Q: How does a binder grip a site made largely of loops, where greasy side chains lie among charges and exposed backbone groups? The target is NosL, a nitrous oxide reductase accessory protein from Rummeliibacillus, and the binder is a nanobody, numbered sequentially along its chain.

Target sequence: MPENTDCAFCNMVVYQQNVPLGVFSAQAIKKTGKVVYYDDISCLLYDEVKNRETNKKYVRDYKTLNWVQAEKATYVKTSLTSPMDDGYIYFAKEVEAKNYIAKHLGTKIVPFQAVQKESVQKYQ

Starting nanobody: QVQLQESGGGLVQPGGSLRLSCAASGDISSFFRMGWYRQSPGKQRELVATILRSGKIIHVYSVKGRFTISRENAKNAWYLQMNSLKPEDTGVYYCHAFDRYGDNSWGQGTQVTVSS

Modelled complex:
């Protein structure tokens, strides 16, 4: 990810993986091949709905910080302060998400469809 | 389109204080974010602080403990109280809003200069 990258939709800075807010970052590959970045998955999904797009999209694995396909990630709803205030974090492996929720009271695994719904409904 | 206007910039000595104000032309109660960015000479624009819809606050590390962001919904305004100012805080300060429709609004900017 380039230095000084802004979210393609909301213009908030997208933090690098070595910064705490970087765990929320997301990436899309436009049909033109252009790579764009978002401050979190909620901003990416709302941008897709508003612009009537569906792109290849990736999120950061919370454990490794590697990019993983957004539709294949396991999502955990948390009380962490995320850029769009939804508090989602992402895991490449469901077992790591289960380990996380066992250590953090009040967190839960949610399906990607629930993330999609919340990302859109609050803007309506 | 909501229009934003900054005020309160100026020249101040190191260790001093300034209070920036952002006045919006419309209702801010539906905004997802309202905040402050700055651009220092020779650098790109960076986030200073923002208020999320829930009232949660994000500060950039370098200003934590020195700057306080606040809002007054009834006045369609938000503020940046800047204390313990340093020469590194010099720059143009912009207010920014991100509304429920996905639109970004920016002010024109106000100069803050911290110099002895």
């Amino acid at each position: 990810m380039p230095e000084n990258t802004d979210c393609a939709f909301c213009n908030m800075v997208v933090y690098q993986q070595n910064v705490p807010l970087g765990v929320f970052s997301a990436q899309a590959i436009k049909k033109t091949g252009k790579v764009v970045y978002y401050d979190d998955i909620s901003c990416l999904l709302y941008d897709e709905v508003k612009n009537r797009e569906t792109n290849k999209k990736y999120v950061r694995d919370y454990k490794t910080l590697n990019w993983v396909q957004a539709e294949k990630a396991t999502y955990v709803k948390t009380s962490l302060t995320s850029p769009m205030d939804d508090g989602y974090i992402y895991f490449a492996k469901e077992v790591e998400a289960k380990n996380y929720i066992a250590k953090h009271l009040g967190t839960k695994i949610v399906p990607f469809q629930a993330v999609q719904k919340e990302s859109v409904q609050k803007y309506q | 389109q909501v229009q934003l206007q900054e005020s309160g910039g100026g020249l101040v000595q190191p260790g001093g204080s300034l209070r920036l104000s952002c006045a919006a032309s419309g209702d801010i109660s539906s905004f997802f974010r309202m905040g402050w960015y700055r651009q220092s000479p020779g650098k790109q624009r960076e986030l200073v602080a923002t208020i999320l819809r829930s009232g949660k606050i994000i500060h950039v590390y370098s200003v934590k403990g020195r700057f306080t962001i606040s809002r007054e919904n009834a006045k369609n305004a938000w503020y940046l109280q800047m204390n313990s100012l340093k020469p590194e805080d010099t720059g143009v300060y912009y207010c920014h809003a991100f509304d429920r429709y996905g639109d970004n609004s920016w002010g024109q900017g106000t100069q803050v200069t911290v110099s002895s």

A: It has to cover the nonpolar patches while giving a partner to each polar group it buries. All structures here, and all verdicts on whether binding rises, falls or holds, are computed rather than measured. Each trial is compared with the reference, the best design up to that point.

Q: Can the Leu52→Gly/Arg53→Asn variant out-bind the starting design?

A: No, it is predicted to fall far short. In the binder's CDR2, Leu52 rests against target Asp85, which Arg53 only grazes. The variant cannot be placed reliably, but glycine plausibly removes that cover and makes the loop floppier.

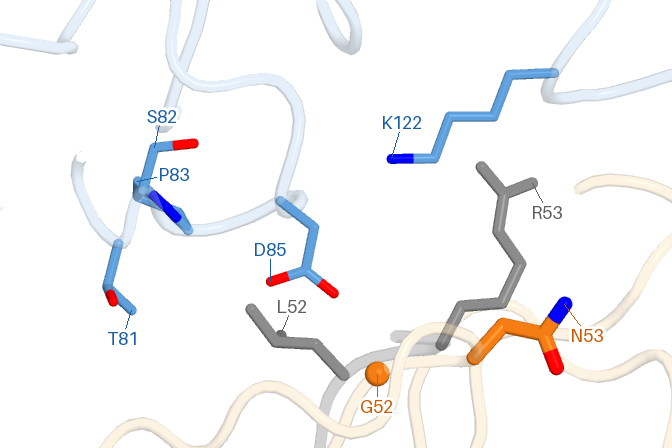
Leu52→Gly/Arg53→Asn near target Pro83, Asp85 and Lys122, with old side chains gray, new ones orange and target residues blue. Here and below, any dashes link polar atoms that lie close in one sampled model; the discussion ignores those that don't recur across predictions.

Q: Would you expect Phe32→Asn/Tyr101→Asp to loosen the binder's hold?

A: Yes, the predicted hold loosens greatly. Phe32, in CDR1, lies against target Lys122 and Tyr123, while the backbone of Tyr101, in CDR3, hydrogen-bonds to target Lys50. The new arrangement is uncertain; trading two aromatic rings for small polar groups probably sacrifices nonpolar contact.

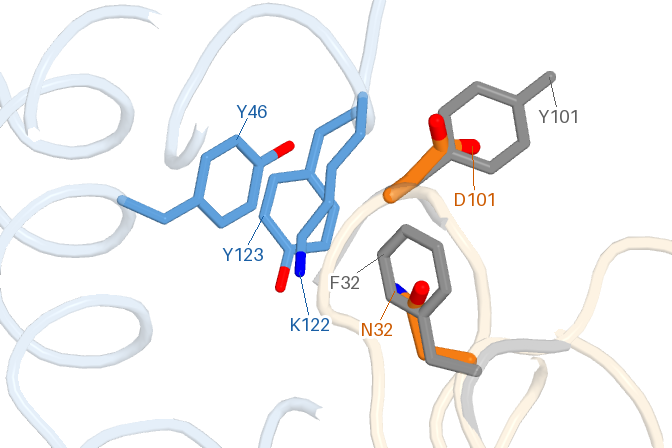
Phe32→Asn/Tyr101→Asp, laid onto the earlier design's pose, with target Tyr46, Lys122 and Tyr123.

Q: Characterise the binding outcome of Leu52→Thr/Asp103→Glu.

A: Impaired binding is predicted. Threonine offers target Asp85 less cover than leucine does. In CDR3, Asp103 forms a salt bridge with target Lys50, and glutamate keeps the charge but holds it farther out. With no dependable model of this complex, either change could be responsible.

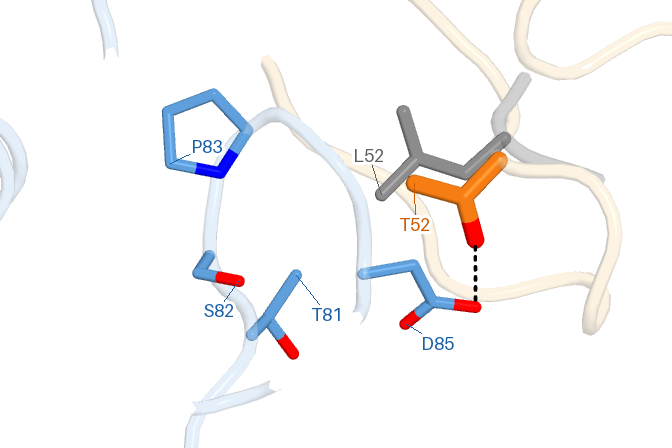
Leu52→Thr beside target Thr81, Pro83 and Asp85.

Q: What would you expect from Lys56→Asn/Asn104→Ser?

A: Expect weaker binding, likely. Lys56, in CDR2, pairs with target Asp85, leans on Thr81 and hydrogen-bonds to the Ser79 backbone. The binder's Asn104, in CDR3, bonds to the target's Phe9 backbone and touches Cys10 and Asn11. The variant's placement is unclear, but both replacements are shorter and one loses a charge.

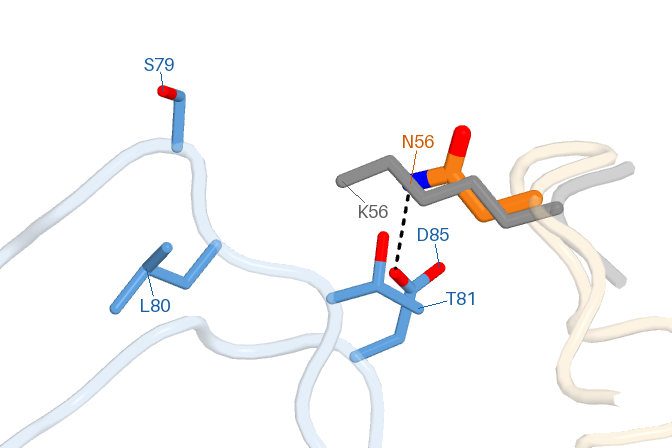
Lys56→Asn with target Ser79, Leu80, Thr81 and Asp85.

Q: Can Ser54→Leu/Arg100→Gly beat the reference?

A: No, it falls well short in the prediction. Ser54, in CDR2, hydrogen-bonds to target Asp85 through both backbone and hydroxyl, and Arg100, in CDR3, reaches the backbone of target Gln124. Leucine has no hydroxyl and glycine no side chain, which may explain why no convincing complex emerges.

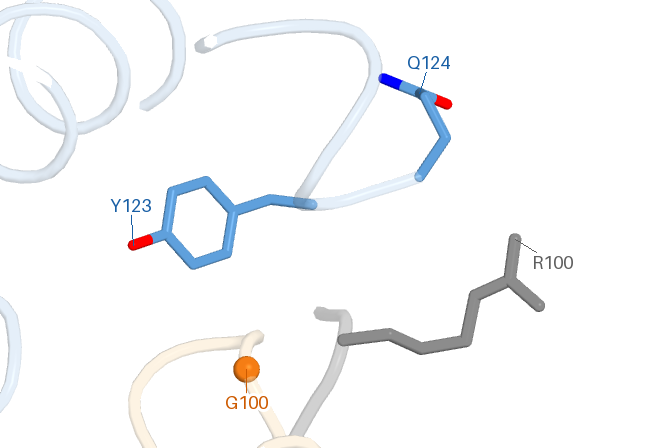
Arg100→Gly near target Tyr123 and Gln124.

Q: Would Arg33→Lys/Lys56→Arg loosen the hold?

A: No, it is predicted to tighten it greatly. In CDR1, Lys33 keeps arginine's salt bridge to target Asp39, its bond to the Pro83 backbone and its contact with Cys10 and Met12, though it no longer lies against Pro83. Arg56 retains lysine's contacts and adds a bond to the target's Leu80 backbone, as suits a broad guanidinium group with several donors.

Elsewhere, binder Phe32 gains target Met84, binder Thr50 meets Met12, and binder His96 bonds to the Cys10 backbone. The credit belongs to the pair, and this variant becomes the reference.

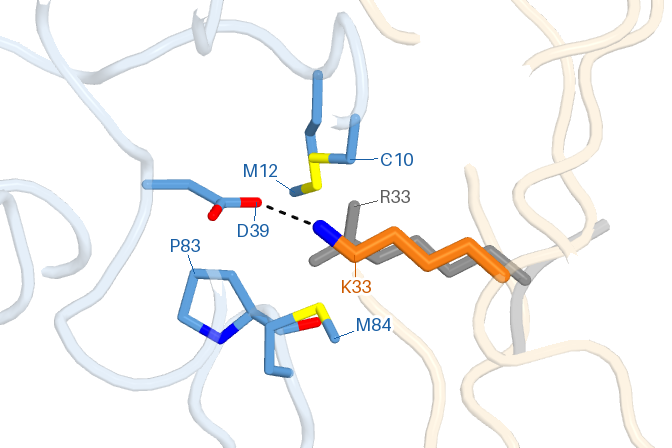
Arg33→Lys among target Cys10, Met12, Asp39, Pro83 and Met84.

Q: How would you characterise Lys33→Tyr/Tyr101→Met?

A: Severely impaired binding is predicted, with no trustworthy placement. Tyrosine is bulky and neutral, so it cannot replace the salt bridge from Lys33 to target Asp39. Position 101 bonds to target Lys50 through its backbone, which makes methionine's part harder to judge.

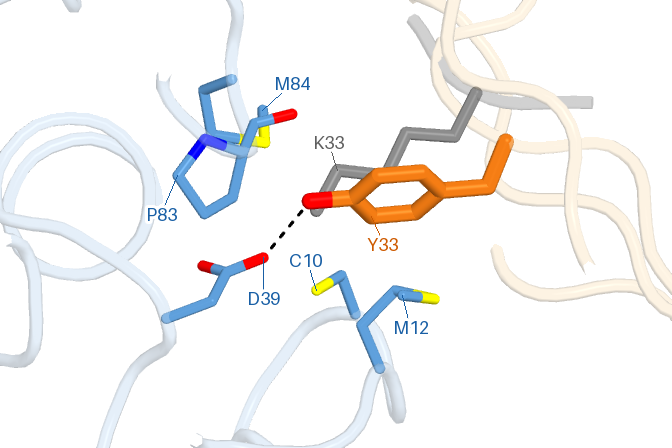
Lys33→Tyr with target Cys10, Met12, Asp39 and Pro83.

Q: What should happen with Arg56→Ser/Phe98→Val?

A: Expect weaker binding. Ser56 manages a hydrogen bond to target Asp85 but gives up the salt bridge and the contacts with Ser79, Leu80 and Thr81. In CDR3, Val98 still touches target Phe9 and Cys10 but misses Met84, which phenylalanine reaches. Binder His96 and Arg100 also lose hydrogen bonds, and Tyr101 switches from target Lys50 to Tyr123, suggesting that the loop shifts.

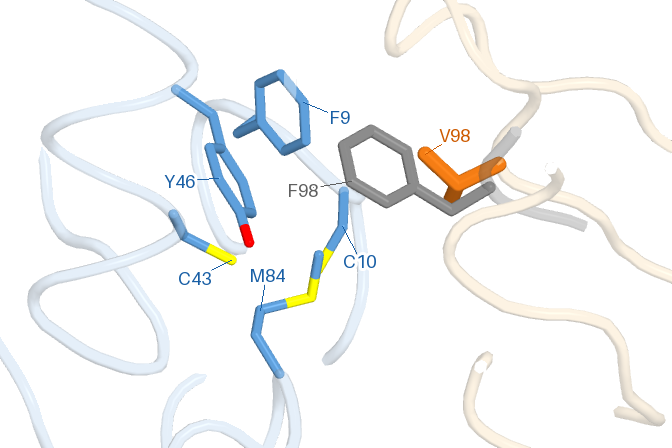
Phe98→Val near target Phe9, Cys10 and Met84.

Q: Can the Phe32→His/Arg56→Val variant outdo the reference?

A: No, its predicted binding is far weaker. His32 keeps target Met84 and Lys122 but exchanges Tyr46 for Tyr123, bringing a more polar ring to a largely nonpolar patch. Val56 retains only the contact with target Thr81, since a hydrocarbon side chain supplies neither hydrogen bonds nor charge.

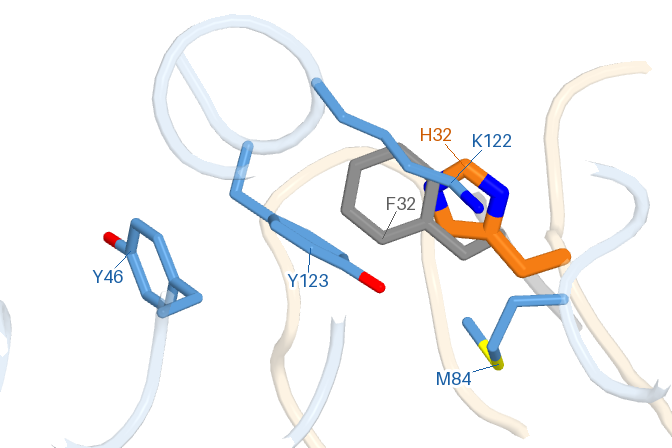
Phe32→His beside target Tyr46, Met84, Lys122 and Tyr123.

Q: Would you expect Arg56→Lys/Phe98→Met to weaken the grip?

A: Yes, sharply, in the prediction, and the binder's position becomes uncertain. Returning to lysine plausibly forfeits the bond to target Leu80, while flexible methionine replaces a rigid ring against target Phe9, Cys10 and Met84. Because both change together, this does not isolate the worth of Arg56.

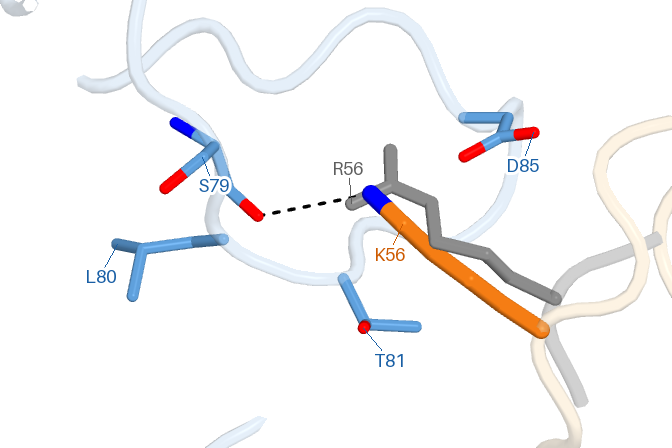
Arg56→Lys with target Ser79, Leu80, Thr81 and Asp85.

Q: Characterise the outcome of Gly102→Val/Asn104→Leu.

A: Heavily impaired binding is predicted. Gly102, in CDR3, bonds through its backbone to target Lys50, and Asn104 bonds to target Phe9 and Asn11. Neither replacement keeps a lasting contact. Leucine lacks the amide, and valine may restrict the loop's bend. New contacts from binder Tyr37 to target Met12 and Val13, and from binder Ile58 to Leu21, apparently do not compensate.

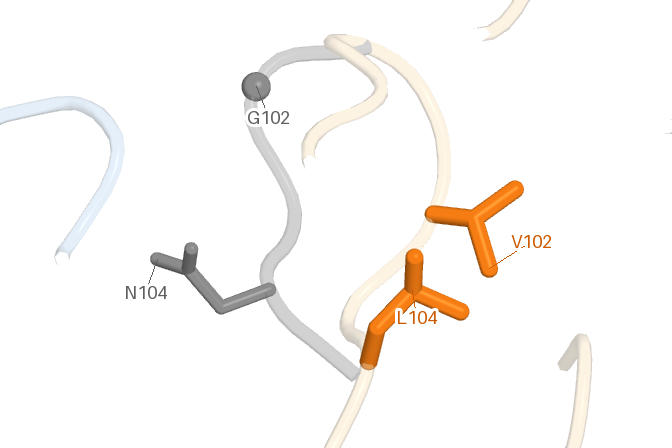
Gly102→Val/Asn104→Leu, with the old binder laid onto the new pose and no target residue close enough to be drawn.

Q: What would you expect if Asp99→Phe/Gly102→Ile were applied?

A: Expect much weaker binding. Asp99, in CDR3, only brushes target Tyr46, and the variant has no well-defined placement to show what a ring does there. Isoleucine, like valine, puts a branched side chain at position 102, possibly disturbing the backbone that meets target Lys50.

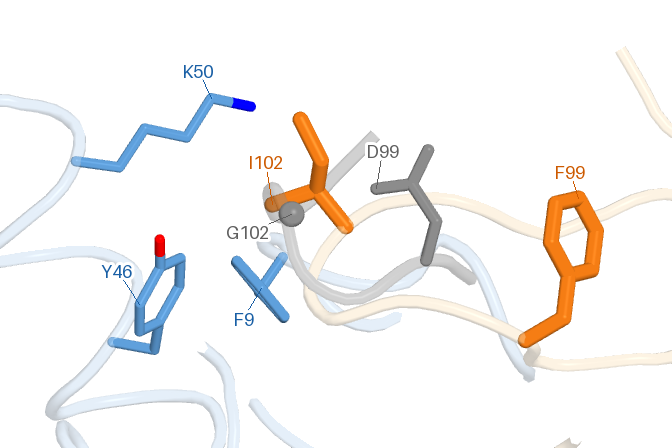
Asp99→Phe/Gly102→Ile near target Phe9, Tyr46 and Lys50.

Q: Can Arg53→Lys/Asp99→Trp out-bind the reference?

A: No, it is predicted to trail far behind, without a reliable binding geometry. Arg53 only skims target Asp85 and Lys122, and Asp99 hardly meets target Tyr46, so the contacts do not explain the loss. Tryptophan may disrupt the shape of CDR3.

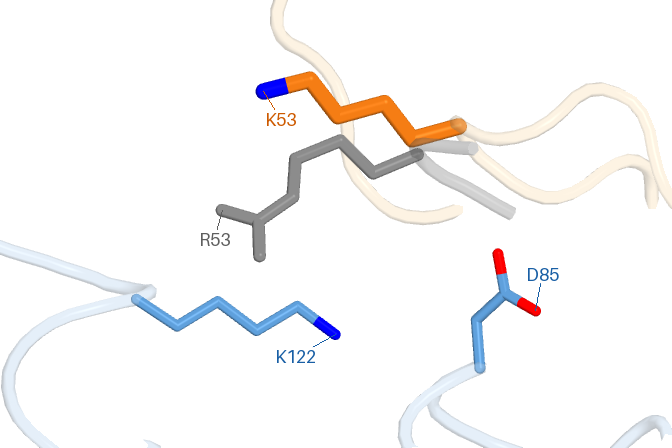
Arg53→Lys near target Asp85 and Lys122.

Q: Would Asp99→Asn/Asp103→Arg loosen the hold?

A: Yes, the modelled hold is much looser. Neither new residue stays in contact with the target, and the salt bridge from position 103 to target Lys50 disappears. Removing two negative charges and adding a positive one near that lysine probably turns attraction into repulsion.

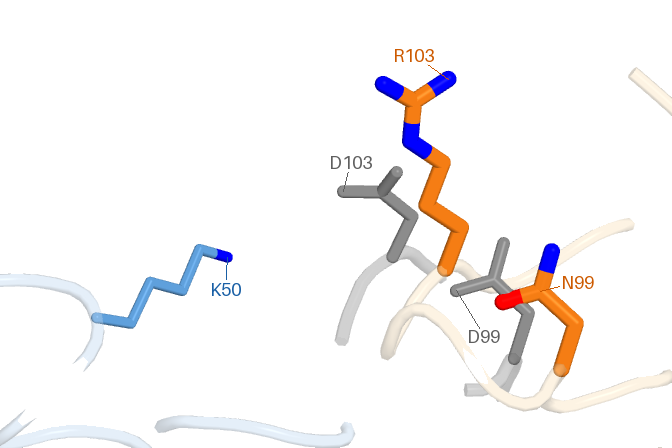
Asp99→Asn/Asp103→Arg with target Lys50.

Q: Characterise the effect of Arg56→Asn/Phe98→Leu.

A: Impaired binding is predicted. Leu98 preserves contact with target Phe9, Cys10 and Met84, whereas Asn56 keeps only a hydrogen bond to target Asp85. That points toward arginine's lost reach and charge, though binder Ile58 also leaves target Met12 and the CDR3 backbone bonds rearrange.

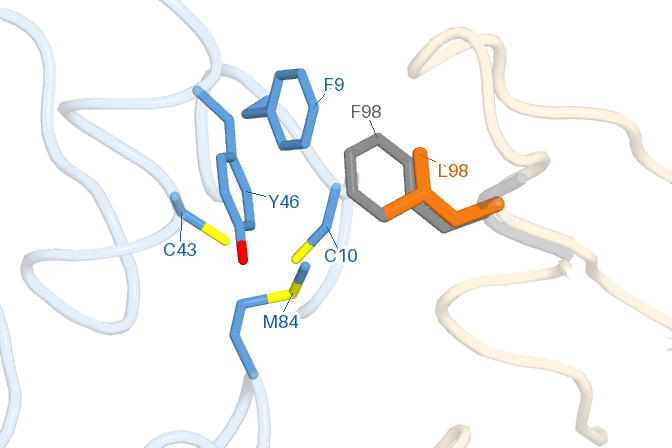
Phe98→Leu beside target Phe9, Cys10 and Met84.

Q: What would you expect of Phe32→Ala/Lys33→Val?

A: Expect far weaker binding, with no clear docking position. Alanine is probably too small to span target Tyr46, Met84 and Lys122 as Phe32 does. Valine cannot reproduce the salt bridge from Lys33 to target Asp39 or its bond to the Pro83 backbone.

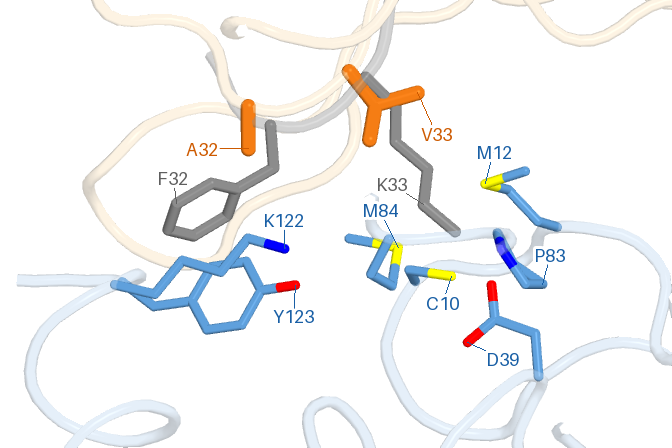
Phe32→Ala/Lys33→Val with target Asp39, Pro83, Met84 and Lys122.

Q: Can Thr50→Tyr/Arg100→Lys surpass the reference?

A: Yes, it is predicted to, and it becomes the new reference. In CDR2, Thr50 touches target Met12, yet Tyr50 makes no persistent contact in this model. Lys100 loses the backbone bond that Arg100 makes to target Tyr46 and only grazes Lys122, Tyr123 and Gln124. Framework Tyr37 gains a bond to the target's Val13 backbone, but the contacts do not really account for the improvement.

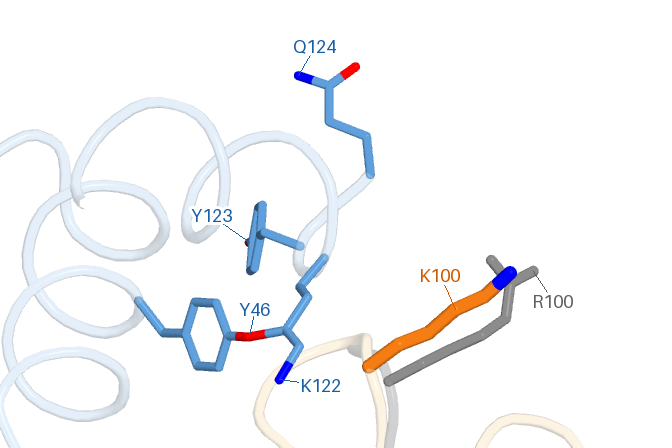
Arg100→Lys near target Tyr46, Lys122, Tyr123 and Gln124.

Q: Would you expect Ile58→Val/Lys100→Glu to loosen the hold?

A: Yes, considerably, by prediction, and the variant cannot be positioned with confidence. Ile58, in CDR2, lies against target Met12 and Thr81, and valine offers one carbon less. Glutamate reverses the charge at 100, but lysine's contacts there are too faint to show why that would matter.

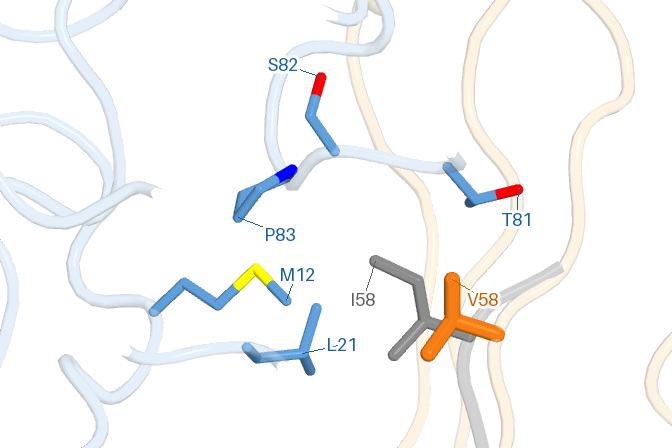
Ile58→Val, laid onto the earlier design's pose, with target Met12, Leu21 and Thr81.

Q: Characterise the binding outcome of Phe32→Ile/Arg53→Tyr.

A: Improved binding is predicted, and both changes are kept. Ile32 holds target Tyr46 and Met84 and trades Lys122 for Tyr123. Tyr53 also settles against Tyr123, whereas Arg53 only brushes target Asp85. Joint nonpolar cover of that tyrosine may outweigh the losses: binder Phe98 leaves target Met84, Tyr101 lets go of Lys50, and Arg56 drops a bond to the Asp85 backbone.

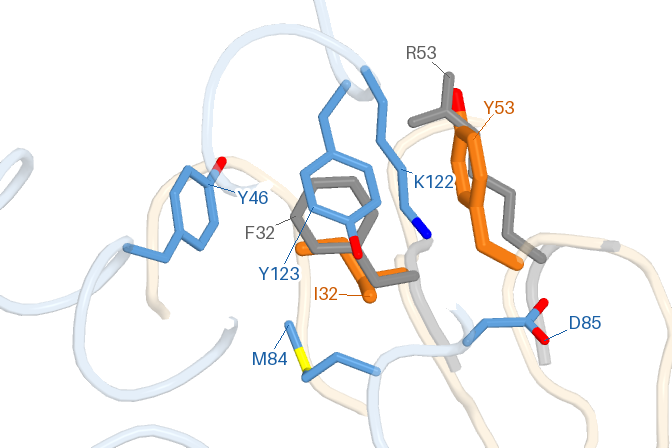
Phe32→Ile/Arg53→Tyr among target Tyr46, Met84, Asp85, Lys122 and Tyr123.

Q: Which design is best overall?

A: That last variant, which carries Phe32→Ile/Arg33→Lys/Thr50→Tyr/Arg53→Tyr/Lys56→Arg/Arg100→Lys and is predicted to bind far better than the start. In its confidently modelled interface, Tyr50 does touch target Met12, and the Lys100 backbone bonds to target Tyr46.

Final nanobody: QVQLQESGGGLVQPGGSLRLSCAASGDISSFIKMGWYRQSPGKQRELVAYILYSGRIIHVYSVKGRFTISRENAKNAWYLQMNSLKPEDTGVYYCHAFDKYGDNSWGQGTQVTVSS

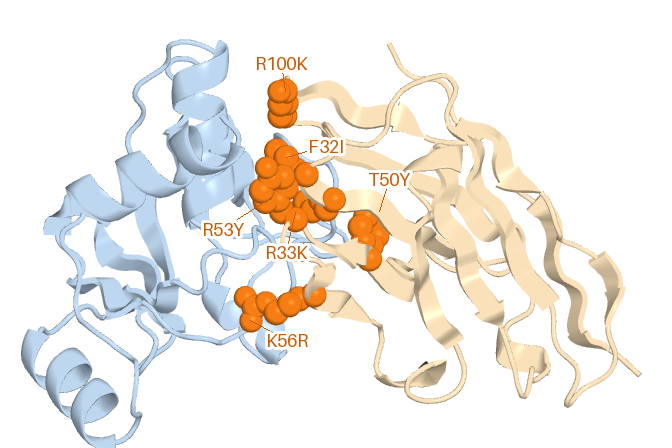
The whole final complex, with the target pale blue, the binder pale orange and side chains that differ from the start as orange spheres.

Q: What does this target want from a binder?

A: The predictions favor two positive anchors: Lys33 for target Asp39 and the Pro83 backbone, and Arg56 for target Asp85 and the Ser79 and Leu80 backbones. They favor small polar partners too, with Ser54 at target Asp85 and Asn104 at target Phe9 and Asn11.

Around these, they favor substantial, largely nonpolar side chains: Ile32 and Tyr53 against target Tyr123, Phe98 against Phe9 and Cys10, Tyr50 against Met12, Leu52 against Asp85, and Ile58 against Thr81. The binder's framework adds support, including a salt bridge from Arg45 to target Asp6.

They disfavor neutral residues at binder positions 33 and 56, tiny or polar ones at 32, branching at 102, and replacing Asp99 or Asp103. Since every trial pairs two changes, each single-position preference remains an inference.